The target is a Mycobacterium protein annotated as Cullin, or possibly one domain of it.

Target sequence: MRALLPFADGRAESAMESEARLVMIDRGLPLPELQHPIVGRDGELWRVDFAWPTTRLAAEYESIDWHVGREAMLRDKTRWAKIQELGWTIIPIVVDDVRREPDRLADRIATHLNRPRLAS

Starting nanobody, numbered sequentially along the chain: QVQLVESGGGLVQAGGSLTLSCVASGRTDSIYAMGWFRQAPGKEREFVAAISWSKGSTNYADSVKGRFTISRDDAKNTVYLQMNSLKPEETAVYYCAAWNLSRGSRYLGGPSYWGQGTQVTVSS

Here is the predicted structure of the unmutated complex.
Amino acid sequence: MRALLPFADGRAESAMESEARLVMIDRGLPLPELQHPIVGRDGELWRVDFAWPTTRLAAEYESIDWHVGREAMLRDKTRWAKIQELGWTIIPIVVDDVRREPDRLADRIATHLNRPRLAS
Amino acid sequence: QVQLVESGGGLVQAGGSLTLSCVASGRTDSIYAMGWFRQAPGKEREFVAAISWSKGSTNYADSVKGRFTISRDDAKNTVYLQMNSLKPEETAVYYCAAWNLSRGSRYLGGPSYWGQGTQVTVSS
Repeated sequence: MRALLPFADGRAESAMESEARLVMIDRGLPLPELQHPIVGRDGELWRVDFAWPTTRLAAEYESIDWHVGREAMLRDKTRWAKIQELGWTIIPIVVDDVRREPDRLADRIATHLNRPRLAS
Repeated sequence: QVQLVESGGGLVQAGGSLTLSCVASGRTDSIYAMGWFRQAPGKEREFVAAISWSKGSTNYADSVKGRFTISRDDAKNTVYLQMNSLKPEETAVYYCAAWNLSRGSRYLGGPSYWGQGTQVTVSS
């Protein structure tokens, strides 16, 4: 049985999201909720990749897909604005964050959680 | 194609507790999340709590955090709302709601299904 089975989650929708989650685990961050619902007063629901609800921090993998058009980009900006209006901080994660600068990624997340990674 | 039936409403004293239930039937395999809204007399319906179906991830309105707990029983297609430390201003009709699963989408919109509502009255 692979060592990753306790963290394997069929709700993780991409390999990159799984890699980002492992960076968080390996560096001692609190485990995020996956595919977390954020619901507005009117009942609109946004799904975010990673969430720490007690601090209202979310993080999302940003795929750099050259096929993404202007409409898709505007939808993402509008979505982020709505999530921020609900009091959430949402930060992007790109492939280099995970594969080349994982310690920096973890530090960025820890800072937004309002605590150092080594705090006790 | 999904029917939601609430139960458990009633009269309770301020500071008391109550548990609401919502049973989903029909094509429940299409559900991403279930949750609760409430509407007090003369006010807009407002979000209370939601739980994602497959992961059990929860979201709460600020006004109920720490006092209300949403949970699910996957085998029974049932969602529960445990309400503790109830306040008179939480008197309202409480509605169960469900959001359809949207493949690959980060925006699911408003609820696709609603229950008929159950009255909760908190007396002071």

None of these binders has been made or assayed, so every structure and outcome is computed rather than measured.

What happens with Y107→A, L108→I and G109→Y in the binder's CDR3? Y107 hydrogen-bonds to target E44 and rests against target W46, while L108 and G109 form backbone hydrogen bonds with target L45.

Prediction: The mutant ranks worse, and the starting design remains the baseline. I108 keeps the contacts of the leucine, but A107 and Y109 only graze the target. Losing the aromatic contact and a backbone bond probably contributes.

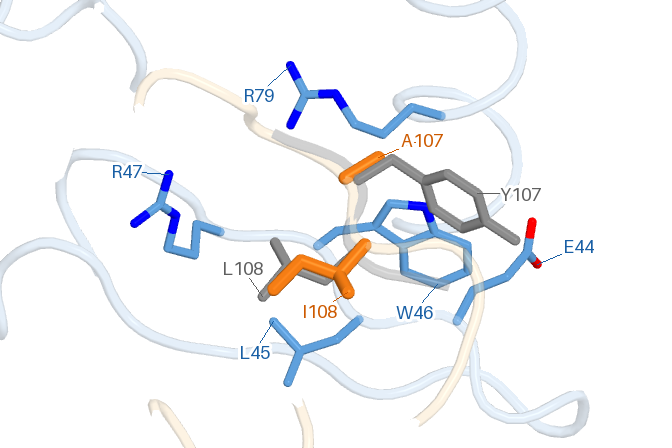
Binder L108→I and Y107→A near target E44, L45 and W46, with old side chains in gray, new ones in orange and target residues in blue. Here and below, any dashes link polar atoms that lie close in one sampled model; the discussion ignores those that don't recur across predictions.

How does the binder respond to S57→T and P111→E? S57 in CDR2 hydrogen-bonds to target E33 and H36, and P111 in CDR3 sits against target G43.

Prediction: The pair is predicted to be strongly deleterious and is dropped. No reliable bound arrangement emerges, so there are no new contacts to show which replacement is responsible.

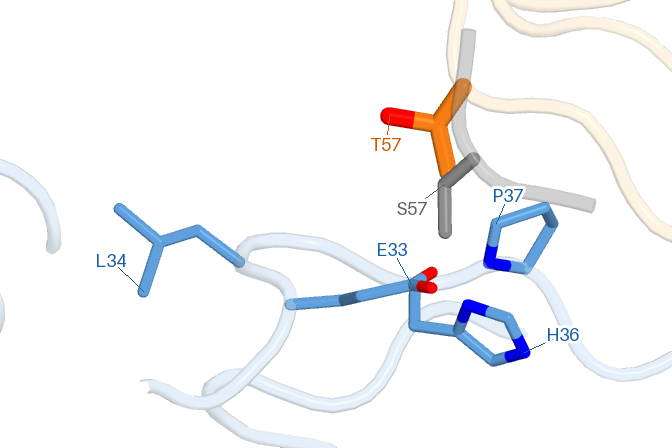
Binder S57→T beside target E33, L34, H36 and P37.

What about G104→K, L108→M and P111→Y, all in CDR3? Binder G104 only brushes target R47, L108 lies along target L45, and P111 meets target G43.

Prediction: This mutant ranks far worse and is set aside. It cannot be placed on the target with any certainty, and the effects of the three replacements cannot be separated here.

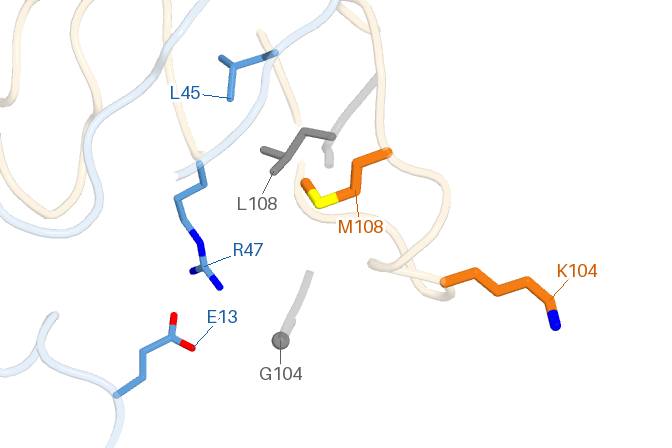
Binder L108→M and G104→K, laid onto the baseline pose, with target E13, L45 and R47.

What is the effect of W99→F? This CDR3 tryptophan lies against target V39 and L45 and hydrogen-bonds to the backbone of target G43.

Prediction: The replacement is predicted to impair binding, so tryptophan stays. F99 retains only the L45 contact. Its ring is smaller and has no hydrogen-bond donor, which likely explains both losses.

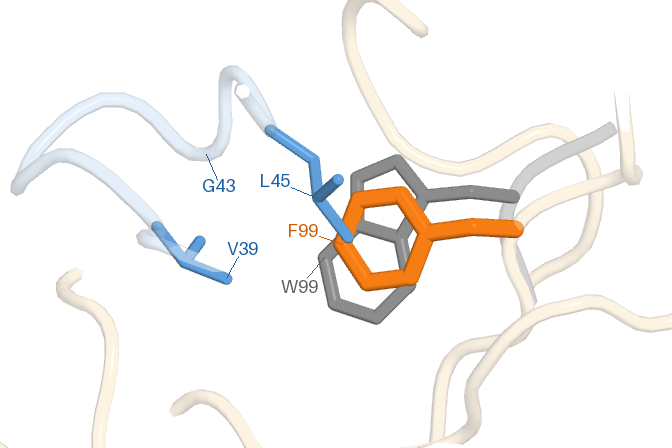
Binder W99→F with target V39, G43 and L45.

What does P111→Y do alone? It exchanges the binder's compact proline, next to target G43, for a large aromatic side chain.

Prediction: Predicted binding is much weaker, with no dependable pose, so proline stays. This replacement could by itself account for the earlier triple mutant that included it. Target G43 has no side chain and permits a close approach, where proline may offer a fit or loop shape that tyrosine cannot match.

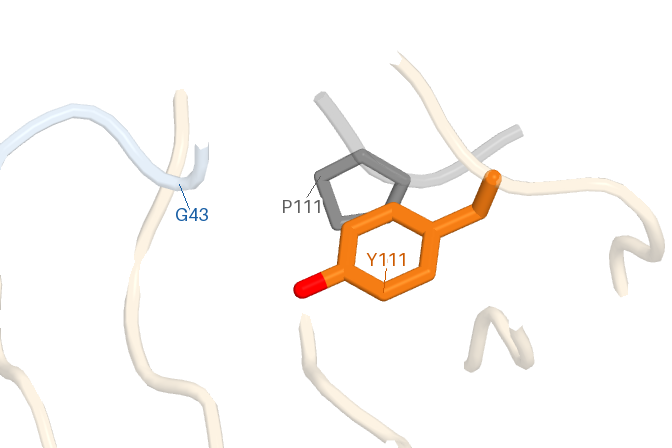
Binder P111→Y next to target G43.

How do S52→L and S54→R in CDR2 combine with G110→D in CDR3? Binder S52 rests on target P37, S54 has no consistent partner, and G110 skims target G43 and E44.

Prediction: The combination is computed to be highly unfavorable and is discarded. Its position on the target is uncertain. Leucine might crowd P37, or aspartate might repel the acidic target residues D42 and E44, but neither effect is isolated.

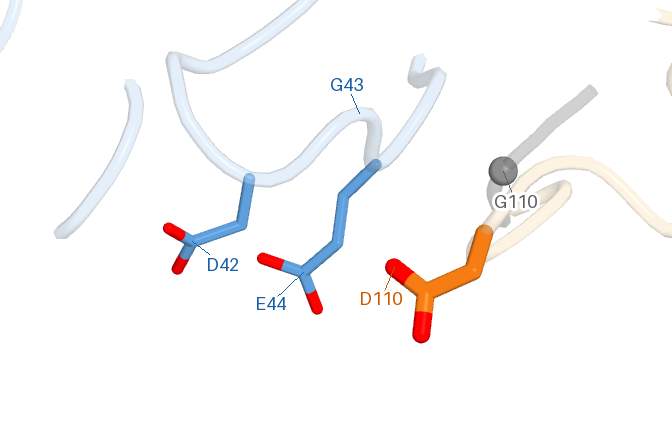
Binder G110→D near target D42, G43 and E44.

What follows from K55→Y in CDR2 with R103→K and G110→K in CDR3? Binder K55 grazes target L34, R103 makes no lasting contact, and G110 lightly touches target G43 and E44.

Prediction: The mutant ranks better and becomes the baseline. Y55 settles against target L34 and Q35, K103 brushes target F7, and K110 lies against target E44. The broad aromatic ring and the positive charge near an acidic loop are both plausible contributors.

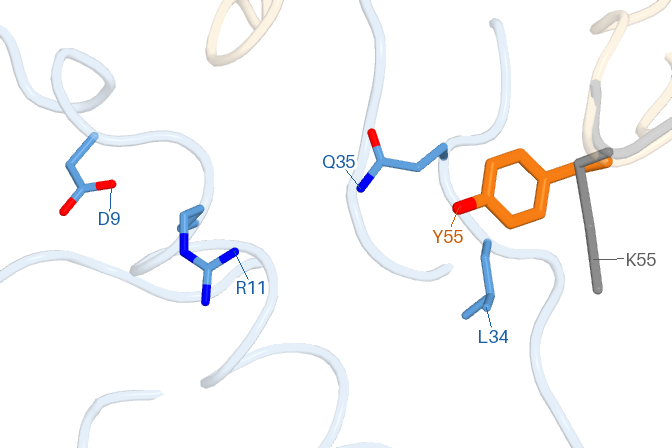
Binder K55→Y with target D9, R11, L34 and Q35.

How do S57→N, Y107→I and G109→F fare? Binder S57 contacts target E33 and hydrogen-bonds to target H36. Y107 engages target E44 and W46, and G109 pairs with the backbone of target L45.

Prediction: The mutant ranks far worse and is not kept. N57 finds a hydrogen bond to the target L34 backbone and F109 preserves its backbone pairing, but I107 loses the tyrosine's contacts. Binder L108 now touches E44 and W46, yet it and R106 lose their backbone bonds to target L45 and R47, respectively. A disturbed alignment of CDR3 along the target strand may be the main cost.

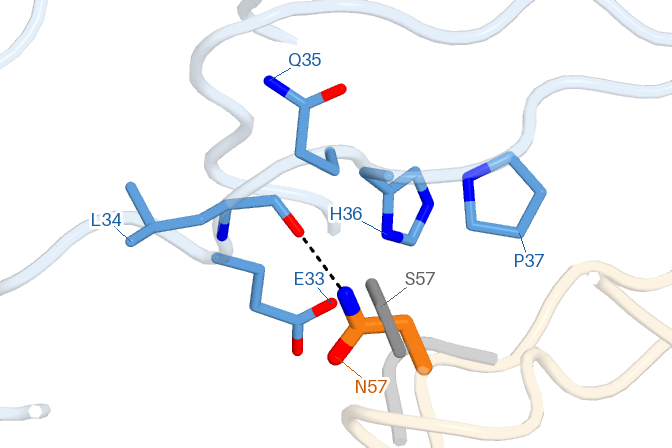
Binder S57→N alongside target E33 through P37.

What does Y55→W change? The binder's CDR2 tyrosine lies against target L34 and Q35.

Prediction: The replacement is predicted to be neutral, and the baseline keeps tyrosine. W55 holds both contacts and also reaches target P6, suggesting that either aromatic ring covers the useful surface.

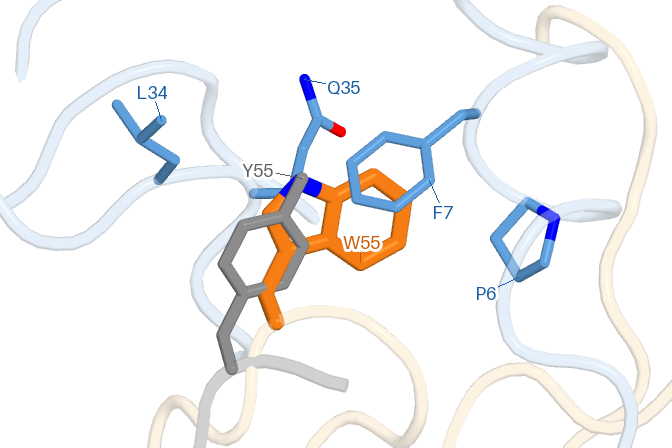
Binder Y55→W with target P6, F7, L34 and Q35.

What happens with Y32→L, N59→S and Y107→F, one in each CDR? Binder Y32 touches target L45 and R47 and hydrogen-bonds to the target Q35 backbone. N59 bonds to the target P37 backbone, and Y107 to target E44.

Prediction: Predicted binding is much weaker, and the baseline stands. L32 makes only glancing contact, and S59 bonds to the target V39 backbone instead. F107 rests against target E44, W46 and R75 but lacks the hydroxyl for the E44 bond. The binder's framework also loses a salt bridge and a backbone bond to target R41. These losses may together outweigh the contacts gained elsewhere.

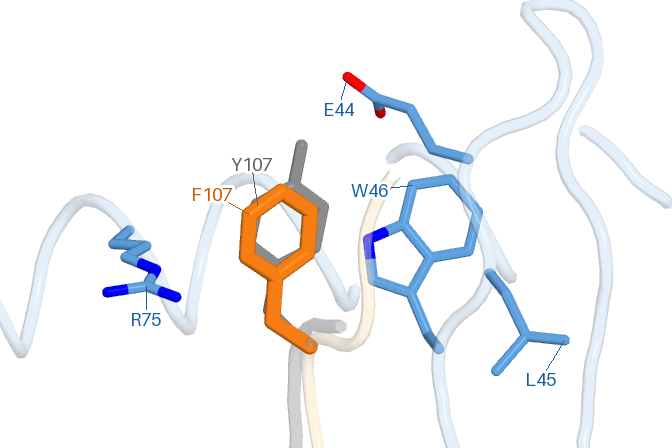
Binder Y107→F among target E44, L45, W46 and R75.

What about G104→E alone? This CDR3 glycine only skims target F7 and R47.

Prediction: The mutant ranks about the same and is not adopted. E104 finds no regular partner, and binder S57 loses its close fit against target H36. Position 104 probably has room for a side chain but gives glutamate little to do.

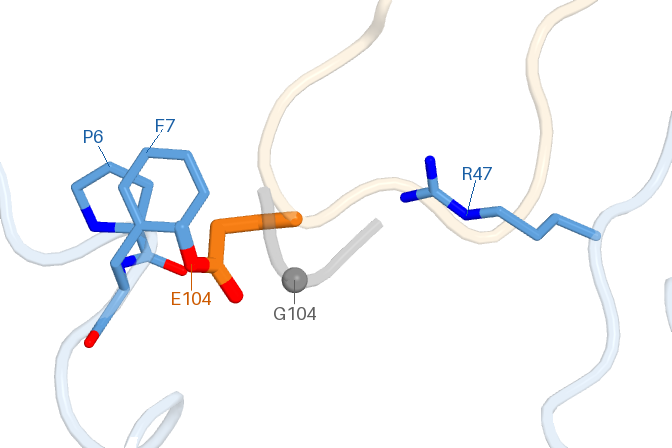
Binder G104→E near target P6, F7 and R47.

How does the binder respond to A33→D in CDR1 and S54→P in CDR2? A33 brushes target L45, while S54 has no persistent contact.

Prediction: The pair is predicted to be beneficial, and both join the baseline. D33 forms a salt bridge with target R47, which P54 lightly touches. The binder shifts: Y32 gives up its contacts, A50 meets target P37, S52 bonds to the target Q35 backbone, and the W53 backbone bonds to R47. Charge pairing is an appealing explanation, though proline may also help by stiffening CDR2.

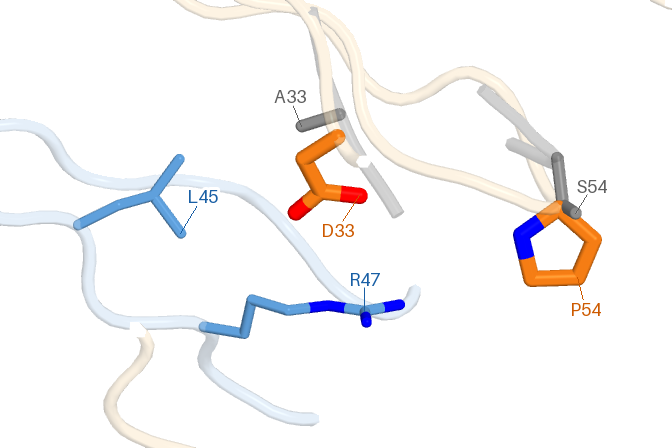
Binder A33→D and S54→P with target L45 and R47.

What comes of T58→I in CDR2 and G109→S in CDR3? Binder T58 grazes target H36 and P37, and G109 hydrogen-bonds to the target L45 backbone.

Prediction: The mutant is computed to be strongly unfavorable and is dropped. I58 remains peripheral, S109 loses the backbone bond, and the binder moves, giving up the contacts of A50 with P37 and N59 with H36. Glycine's flexibility may matter: all mutants replacing G109 rank worse, although each carries other replacements too.

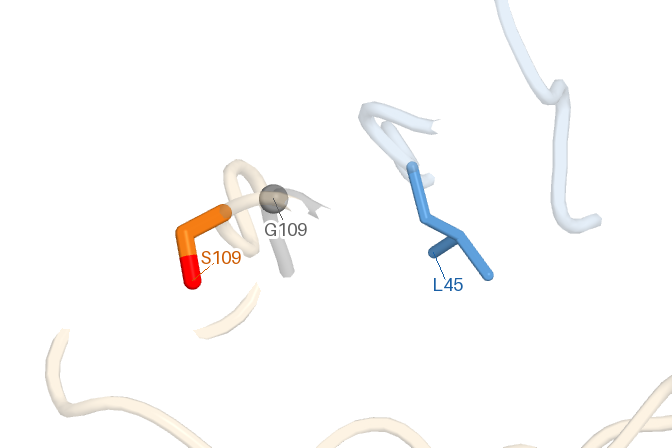
Binder G109→S beside target L45.

What does S112→D do? This serine near the end of the binder's CDR3 has no sustained contact with the target.

Prediction: The replacement is predicted to improve binding and enters the baseline. D112 has no regular target partner either, though the backbone of binder S105 regains a hydrogen bond to target R47. An indirect effect on the loop is possible, but the contacts do not establish a cause.

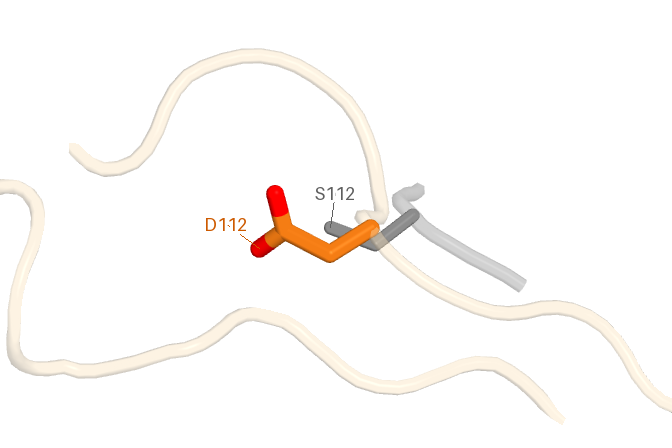
Binder S112→D, with no target residue close enough to draw.

How do W99→L, S105→L and R106→Q in CDR3 fare? Binder W99 contacts target V39, G43 and L45, and the S105 backbone bonds to target R47. R106 forms salt bridges with target D49 and E60, plus hydrogen bonds to target R47, Y61 and R79.

Prediction: The mutant ranks worse, leaving the baseline unchanged. L99 keeps only L45, L105 has no stable contact, and Q106 merely brushes target R75. The binder shifts, and Y107 loses target E44 and W46. Removing the arginine's charged network probably hurts, though shrinking W99 was already unfavorable alone.

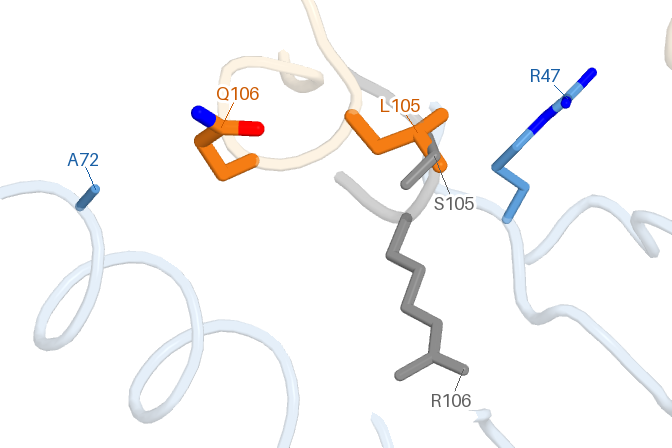
Binder R106→Q and S105→L near target R47 and A72, with the baseline binder laid onto the new pose.

What happens with D33→L, Y55→G and S105→G? Binder D33 pairs with target R47, which also bonds to the S105 backbone. Y55 rests on target L34 and Q35 and, in this baseline, hydrogen-bonds to target E13.

Prediction: The combination is predicted to be deleterious and is not kept. G105 preserves its backbone bond, but G55 loses the tyrosine's contacts, and L33 trades the salt bridge for contact with target P37 and L45. As the binder moves, Y32 returns to the interface while A50 and S52 lose their hold. The missing ring and charge pair are the likeliest costs.

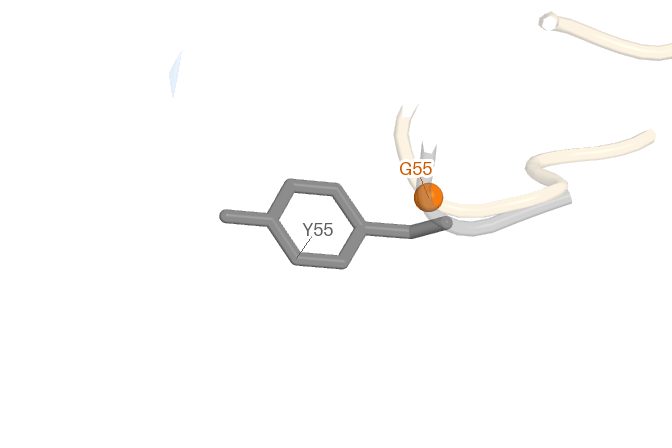
Binder Y55→G, with the baseline binder laid onto the new pose and no target residue near enough to draw.

The best design overall carries A33→D, S54→P, K55→Y, R103→K, G110→K and S112→D. It ranks far better than the start, and its interface is predicted with confidence.

Final sequence: QVQLVESGGGLVQAGGSLTLSCVASGRTDSIYDMGWFRQAPGKEREFVAAISWPYGSTNYADSVKGRFTISRDDAKNTVYLQMNSLKPEETAVYYCAAWNLSKGSRYLGKPDYWGQGTQVTVSS

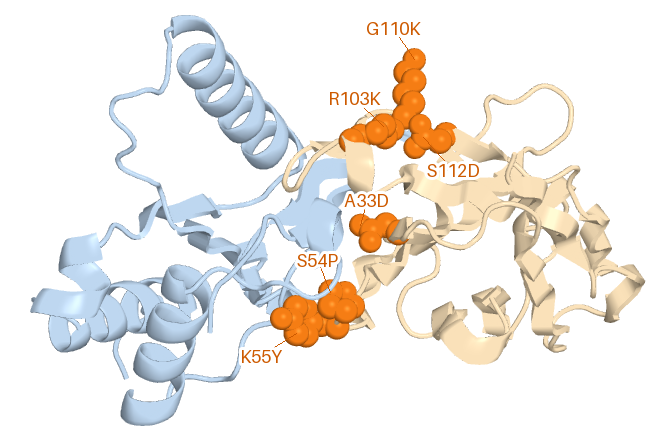
The whole final complex, with the target in pale blue, the binder in pale orange and side chains that differ from the start as orange spheres.

Against this target, the predictions favor a CDR3 that pairs its backbone with the strand from target E44 to R47, through binder R106, L108 and G109. Arginine at 106 complements acidic target D49 and E60, while tyrosine at 107 offers a ring to target W46 and a hydroxyl to target E44. Single replacements most directly support tryptophan at 99, proline at 111 and, for unclear reasons, aspartate at 112.

Outside CDR3, the predictions favor an aromatic residue at binder 55 over target L34 and Q35, an acid at 33 facing target R47, and small polar residues at 52, 57 and 59 along target E33 to P37. These preferences come mostly from combined replacements and are less certain. The predictions argue against shrinking W99 or putting a bulky ring at 111, and more tentatively against adding a side chain at 109 or removing the polar groups of R106 and Y107.